Interviewer: The target is archaeal elongation factor 1-beta: MELNVVTTLRIMPTDPGIDLESIKEDLEEIVKQFGKIHKTEVKPVAFGLNSLEVVILLNDSKGGMEEIESRVRGLNGVGSVEVIDISRL

The starting binder is this nanobody: QVQLVESGGGLVQPGGSLRLSCAASGIIFRDSFMGWYRQAPGKQRELVARSLDADSTDYADSVKGRFTISRDNDKSTVYLQMNSLKPEDTAVYYCNIYDLLKGASEFRRSWGQGTQVTVSS

The predicted pose of the binder on its target:
């Protein structure tokens, strides 16, 4: 499988009590249909919230970026999803 | 700042072997995507081998089974083992590292200066 696109998502939970590990697990199930997760990081943001930053590898001929964004936005506990970087390898 | 130093090129007869090295500094090597590209005279630069992580490597069809990319995180070095070399492998080989810059949310591509590989009898 040729993974030739790297993208970074920033996922903000709705509340500080949301379990980011559960979101990560759900994200893994979504992403595996299109590519793979390379790295995840929990980063503090303003207002005492933590964000989940995820580096995802994709194949551009298979697509999947829009589908991933849409499905992740629909996950329980997800407040927002932002694509903060997208690049061809 | 990112620095890539390539070595190991040279002149070799068909069927021979060479091992290219690319030593990297100024990056978080363990998390980087790494690759080897080549450019023959008058041709466009093309991917030869790419390592994204331990289980995700890509090879050009023309080199599969003959070339192996590997990395040594302790030495911050990526390698290309080239076996069964053919005249069509003659090119300048470039190391490429794609890394997330410190404090930034985007990746930056860095290239080495290139090392010449010539396969000729």

Numbering runs sequentially along each chain. How does the nanobody sit?

Designer: The prediction cannot place it on the target with any confidence. All the structures and changes in binding discussed here are computed, with none measured in the lab.

Interviewer: What does L52S do in the binder's CDR2?

Designer: It scores below the start. Neither version has a reliable pose, so no contact explains the drop, though serine offers much less hydrophobic surface than leucine. We keep L52.

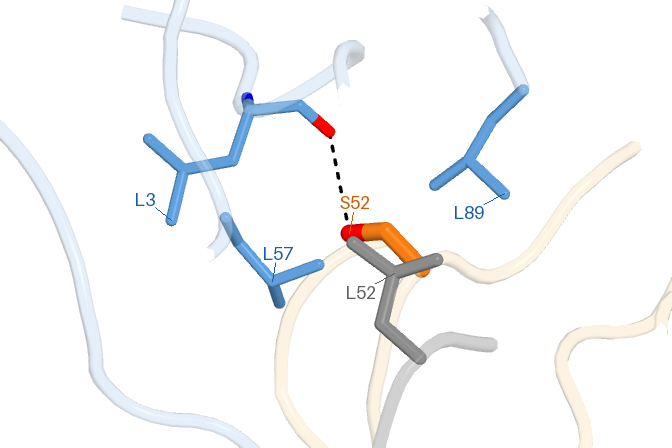
L52S beside target L3, L57 and L89, with the old side chain gray, the new one orange and target residues blue. Dashes in these pictures mark polar contacts in a single prediction; the text goes by what most predictions agree on, which may be fewer bonds.

Interviewer: And D58Q/R109V, in CDR2 and CDR3?

Designer: The pair scores level with the start. Q58 lies against target E2 and hydrogen bonds to the backbone of target L3, while V109 finds no consistent partner. With no overall gain, neither substitution is kept.

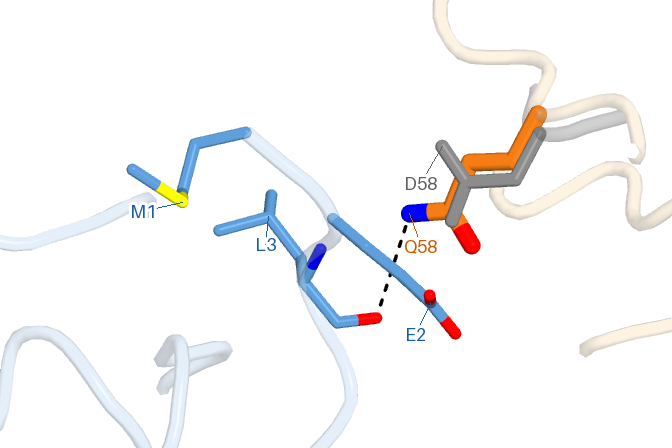
D58Q with target M1, E2 and L3.

Interviewer: What about L52R?

Designer: The calculation disfavors it, and the pose remains uncertain. A small polar side chain and a long charged one both fall short of leucine, which suggests a preference for hydrophobic character here.

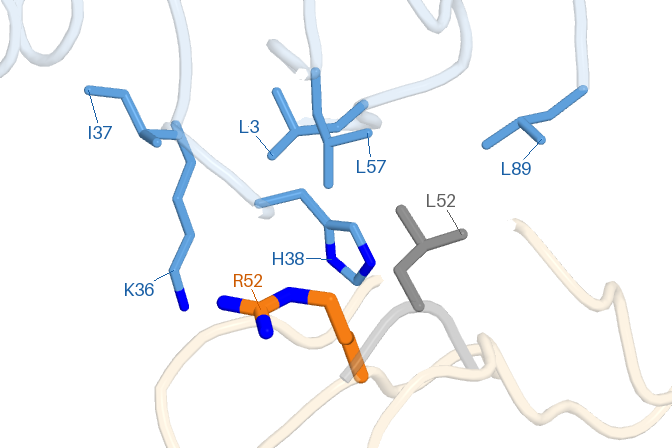
L52R with target L3, K36, I37, H38, L57 and L89.

Interviewer: How does S105G/E106R fare in CDR3?

Designer: It brings a predicted gain and becomes the working design. There is now a pose to read: the G105 backbone hydrogen bonds to target T8, and R106 rests against target D85. Glycine may let the loop bend closer, and replacing glutamate may remove repulsion from that aspartate. The substitutions arrive together, so neither can take the credit alone.

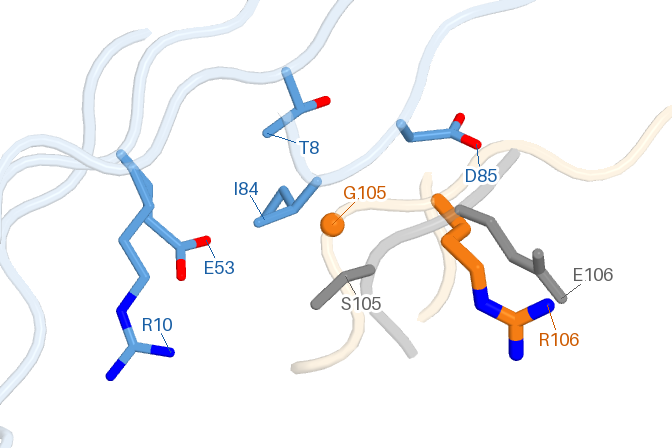
S105G/E106R with target T8, R10, E53, I84 and D85.

Interviewer: Suppose that arginine then changes, with R106H?

Designer: The calculation is essentially indifferent. Histidine has no lasting contact with the target, so arginine's contact with D85 seems dispensable. The working design retains R106.

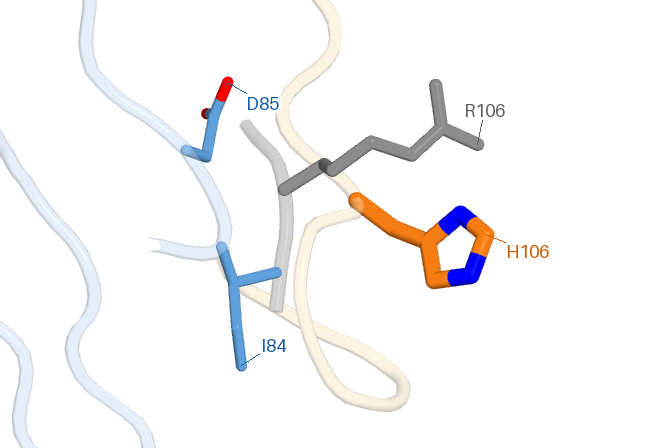
R106H with target I84 and D85.

Interviewer: Back in CDR2, what comes of S56T?

Designer: The modelled interface improves, and T56 is carried forward. Serine and threonine both hydrogen bond to target K36, so the contacts do not explain the gain. Threonine's extra methyl group might steady the local conformation.

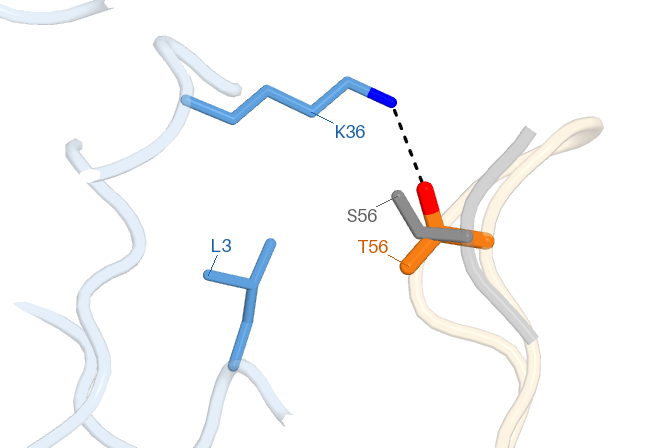
S56T with target L3 and K36.

Interviewer: And Y98L, near the base of CDR3?

Designer: This design is expected to be a stronger binder, and it becomes the working design. Tyrosine hydrogen bonds to target S87 and leans on L89, whereas leucine only grazes V6, S87, R88 and L89. Yet hydrogen bonds appear elsewhere: binder R50 to the target's L3 backbone, the binder's G103 backbone to target K43, and binder R106 to the target's I84 backbone. I infer that the smaller side chain lets the surrounding loops settle better.

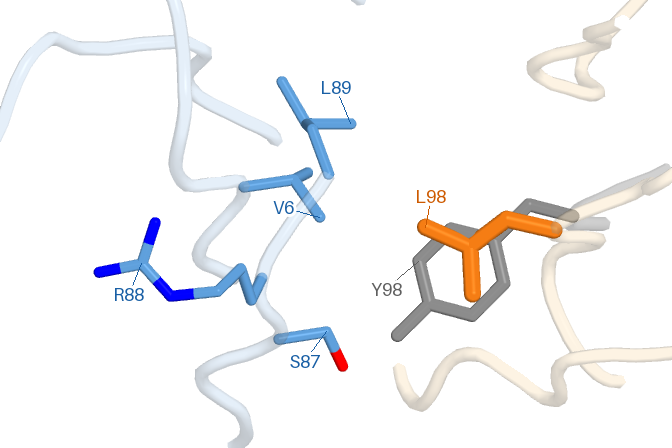
Y98L with target V6, S87, R88 and L89.

Interviewer: What happens with F107L in the same loop?

Designer: There is a large predicted loss. Phenylalanine covers target V6 and V55, while leucine keeps only V6. The backbone hydrogen bond to target D85 survives, so the likely cost is the ring's reach across two hydrophobic strand residues. F107 stays.

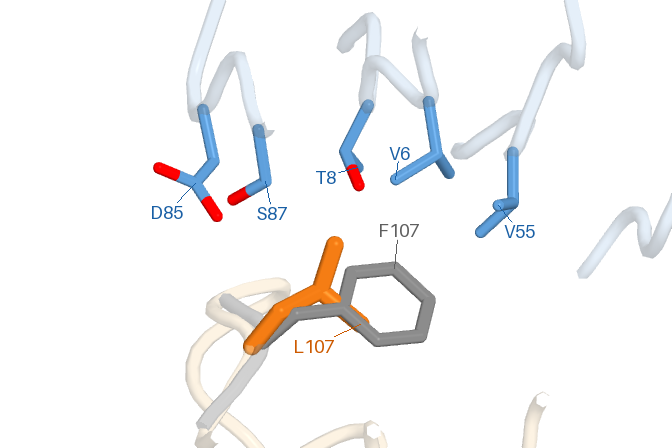
F107L with target V6, T8, V55, D85 and S87.

Interviewer: How about R109Q?

Designer: It scores far below the working design. Arginine hydrogen bonds to the backbone of target R88, which the shorter glutamine merely brushes. Binder D31 also loses its contacts with target H38 and K39, and G103 its bond to K43, although R50 gains a salt bridge to target E2 and contact with L89. Arginine may anchor this pose, so we keep it. Valine was tolerated here alongside D58Q, but that comparison was with a start that had no settled pose to disturb.

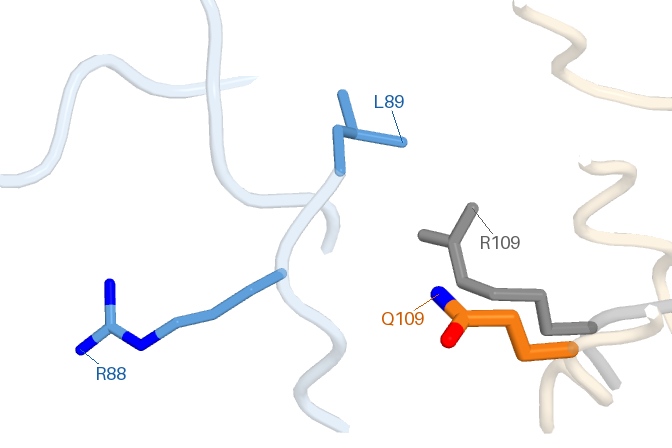
R109Q with target R88 and L89.

Interviewer: What does L98P give?

Designer: The modelled interface deteriorates sharply, and the design can no longer be placed reliably. Leucine has only glancing contacts to lose, so the cause may be internal. Proline restricts the backbone and lacks an amide hydrogen, which could distort the base of CDR3. L98 remains.

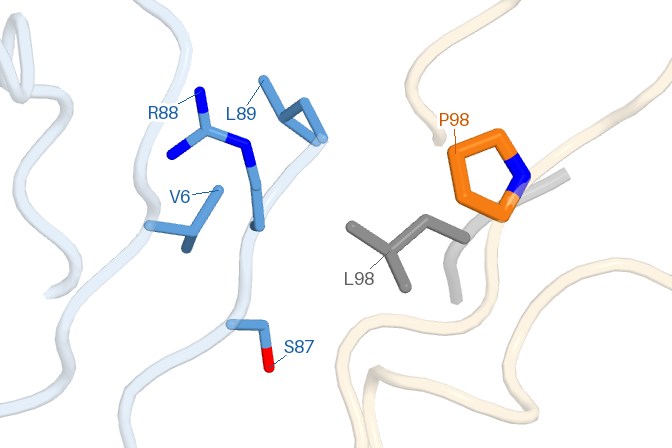
L98P with target V6, S87, R88 and L89.

Interviewer: And F33N/F107I, in CDR1 and CDR3?

Designer: That pair is strongly disfavored by the calculation and is dropped. In the working design, F33 sits against target V6, H38, L57 and L89, while F107 covers V6 and V55 and bonds through its backbone to D85. With both rings replaced, no dependable pose remains. Losing so much hydrophobic contact is a plausible cause, but I cannot divide the blame.

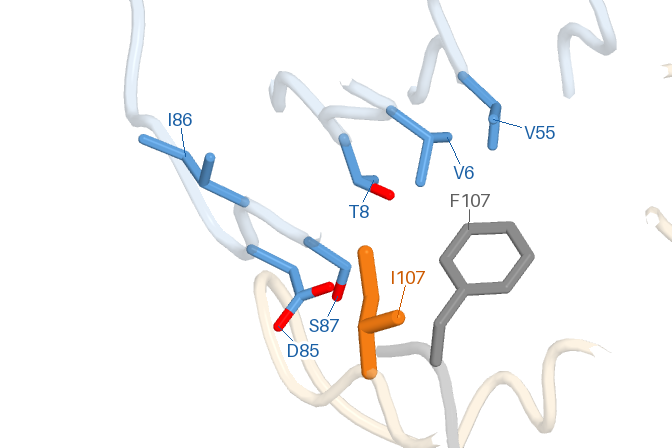
F107I with target V6, T8, V55, D85, I86 and S87, the variant laid onto the earlier design's pose.

Interviewer: What about two larger side chains, L52W/A104L?

Designer: The design is expected to be a much weaker binder. L52 nestles among target L3, L57 and L89. Tryptophan keeps those, adds N4 and V6, and hydrogen bonds to the L3 backbone. At 104, alanine skims target K43 and I84, and leucine skims only K43.

Meanwhile, binder D31 loses H38 and K39, R50 trades its backbone bond from target L3 to L89, and binder D58 comes close to the like-charged target E2. Extra bulk may be shifting the binder, though either substitution could be responsible. Neither is kept.

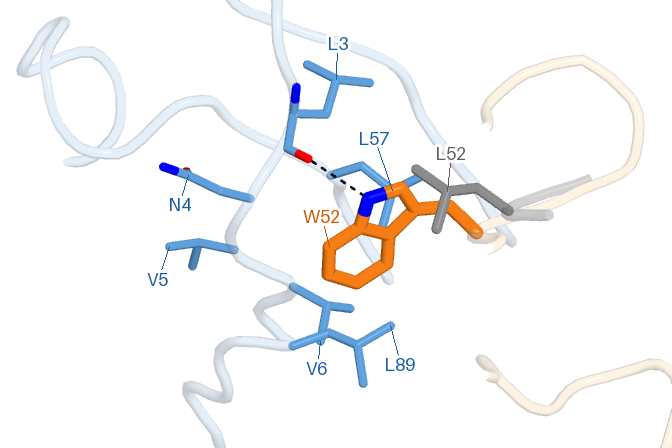
L52W with target L3, N4, V5, V6, L57 and L89.

Interviewer: How does F33I do by itself?

Designer: It scores above the working design and replaces it. Isoleucine keeps target V6 and L89 but gives up H38 and L57. Binder R50 now lies against L89 and binder L100 reaches target V55, while R50 loses its bond to L3 and R106 its packing against I84. A more compact hydrophobic residue may let its neighbors fit more closely.

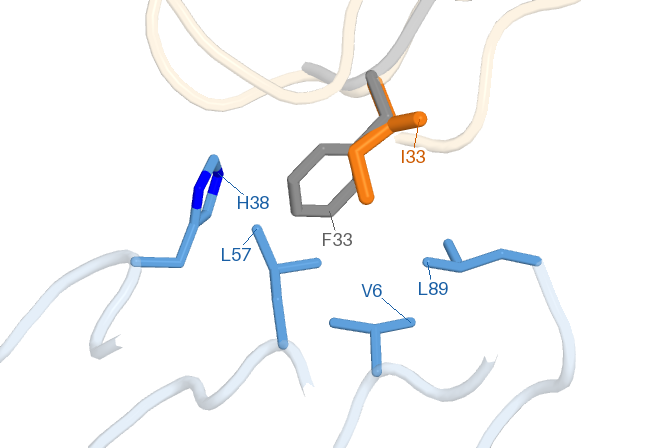
F33I with target V6, H38, L57 and L89.

Interviewer: With I33 in place, what does F107L do?

Designer: Again the predicted loss is large. Phenylalanine now touches target V6, T7, V55 and D85. Leucine holds only V6 and the backbone bond to D85, and binder I33 loses V6 too. The same result in two backgrounds supports a need for the broad ring, so F107 stays.

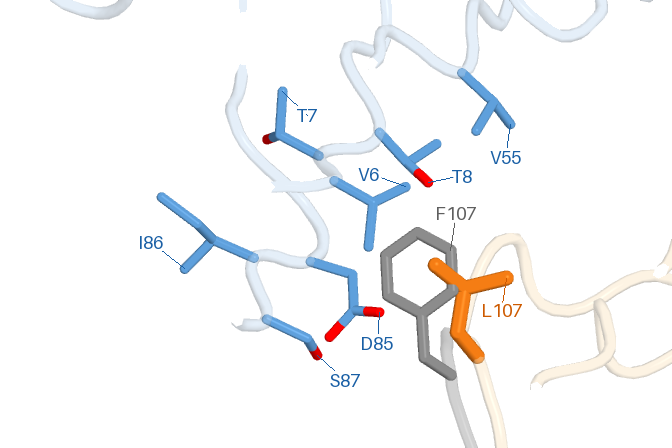
F107L with target V6, T7, T8, V55, D85, I86 and S87.

Interviewer: And G105D?

Designer: The modelled interface deteriorates markedly. Glycine's backbone bond to target T8 disappears, and aspartate makes only faint contact with R10, I84 and D85. Binder L100 and F107 both leave V55, and G103 loses K43. F107 picks up target I86 and S87, and R50 bonds to the L89 backbone, without making up the difference. A side chain here, particularly an acidic one near D85, probably displaces the loop. We retain glycine.

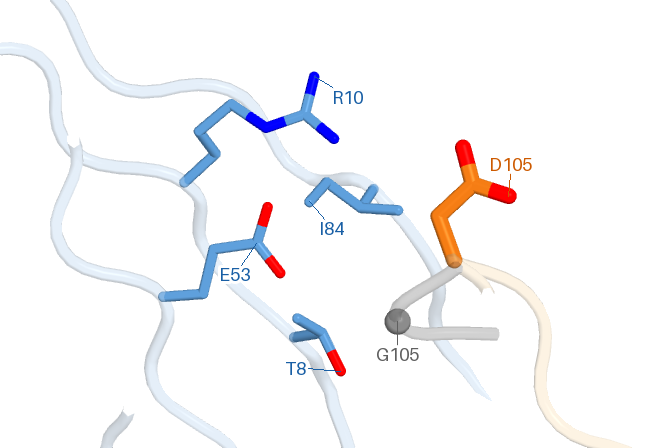
G105D with target T8, R10, E53 and I84.

Interviewer: What does R50K do in CDR2?

Designer: It scores below the working design, so R50 stays. Arginine lies against target L89, whereas lysine forms a salt bridge with E2 and a hydrogen bond to the L3 backbone. Those look attractive, but exposed polar contacts compete with water and may be worth less than covering L89.

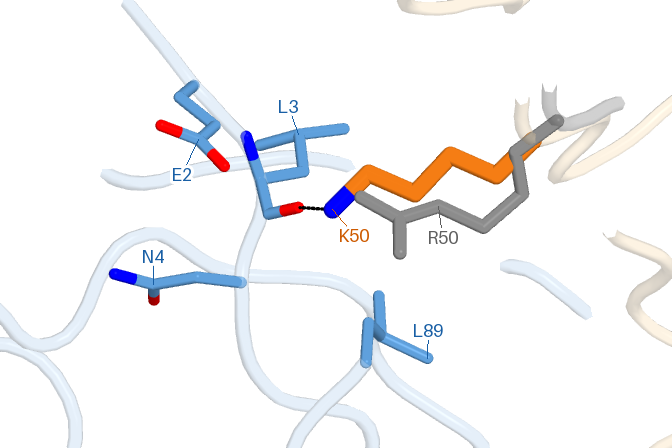
R50K with target E2, L3, N4 and L89.

Interviewer: Which design comes out best overall?

Designer: The one carrying F33I/S56T/Y98L/S105G/E106R: QVQLVESGGGLVQPGGSLRLSCAASGIIFRDSIMGWYRQAPGKQRELVARSLDADTTDYADSVKGRFTISRDNDKSTVYLQMNSLKPEDTAVYYCNILDLLKGAGRFRRSWGQGTQVTVSS

It scores far above the start, and its predicted interface is moderately confident. Whether it really binds is unknown.

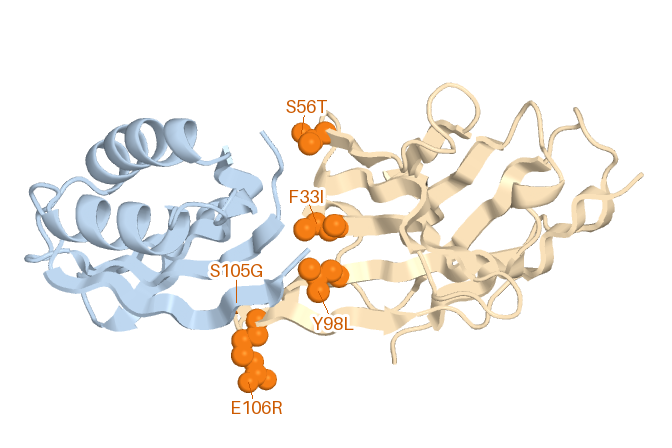
The final complex, with the target pale blue, the binder pale orange and side chains that differ from the start as orange spheres.

Interviewer: So what does this target want from a binder?

Designer: The predictions favor well-fitted hydrophobic cover for target V6 and V55 on the strands and L3 and L89 in the loops. On the binder, that means aromatic F107 and medium-sized aliphatic I33 and L52, supported by L100 on V55 and R50 on L89. Leucine is preferred to tyrosine at 98, and glycine suits 105.

Polar contacts surround that patch. The backbones of binder G103, G105 and F107 bond to target K43, T8 and D85, and R109 reaches the target's R88 backbone. Binder D31 pairs with target K39 and bonds through its backbone to H38, while D53 and T56 engage target K36. Position 106 accepts arginine or histidine.

The predictions argue against shrinking F107, shortening R109 to glutamine, swapping R50 for lysine, or placing serine or arginine at 52, proline at 98 or aspartate at 105. Adding bulk at 52 and 104 together is also disfavored. Extra contacts at one residue are a poor guide here, since the gains at 33 and 98 come from smaller side chains that touch less themselves while their neighbors find new partners.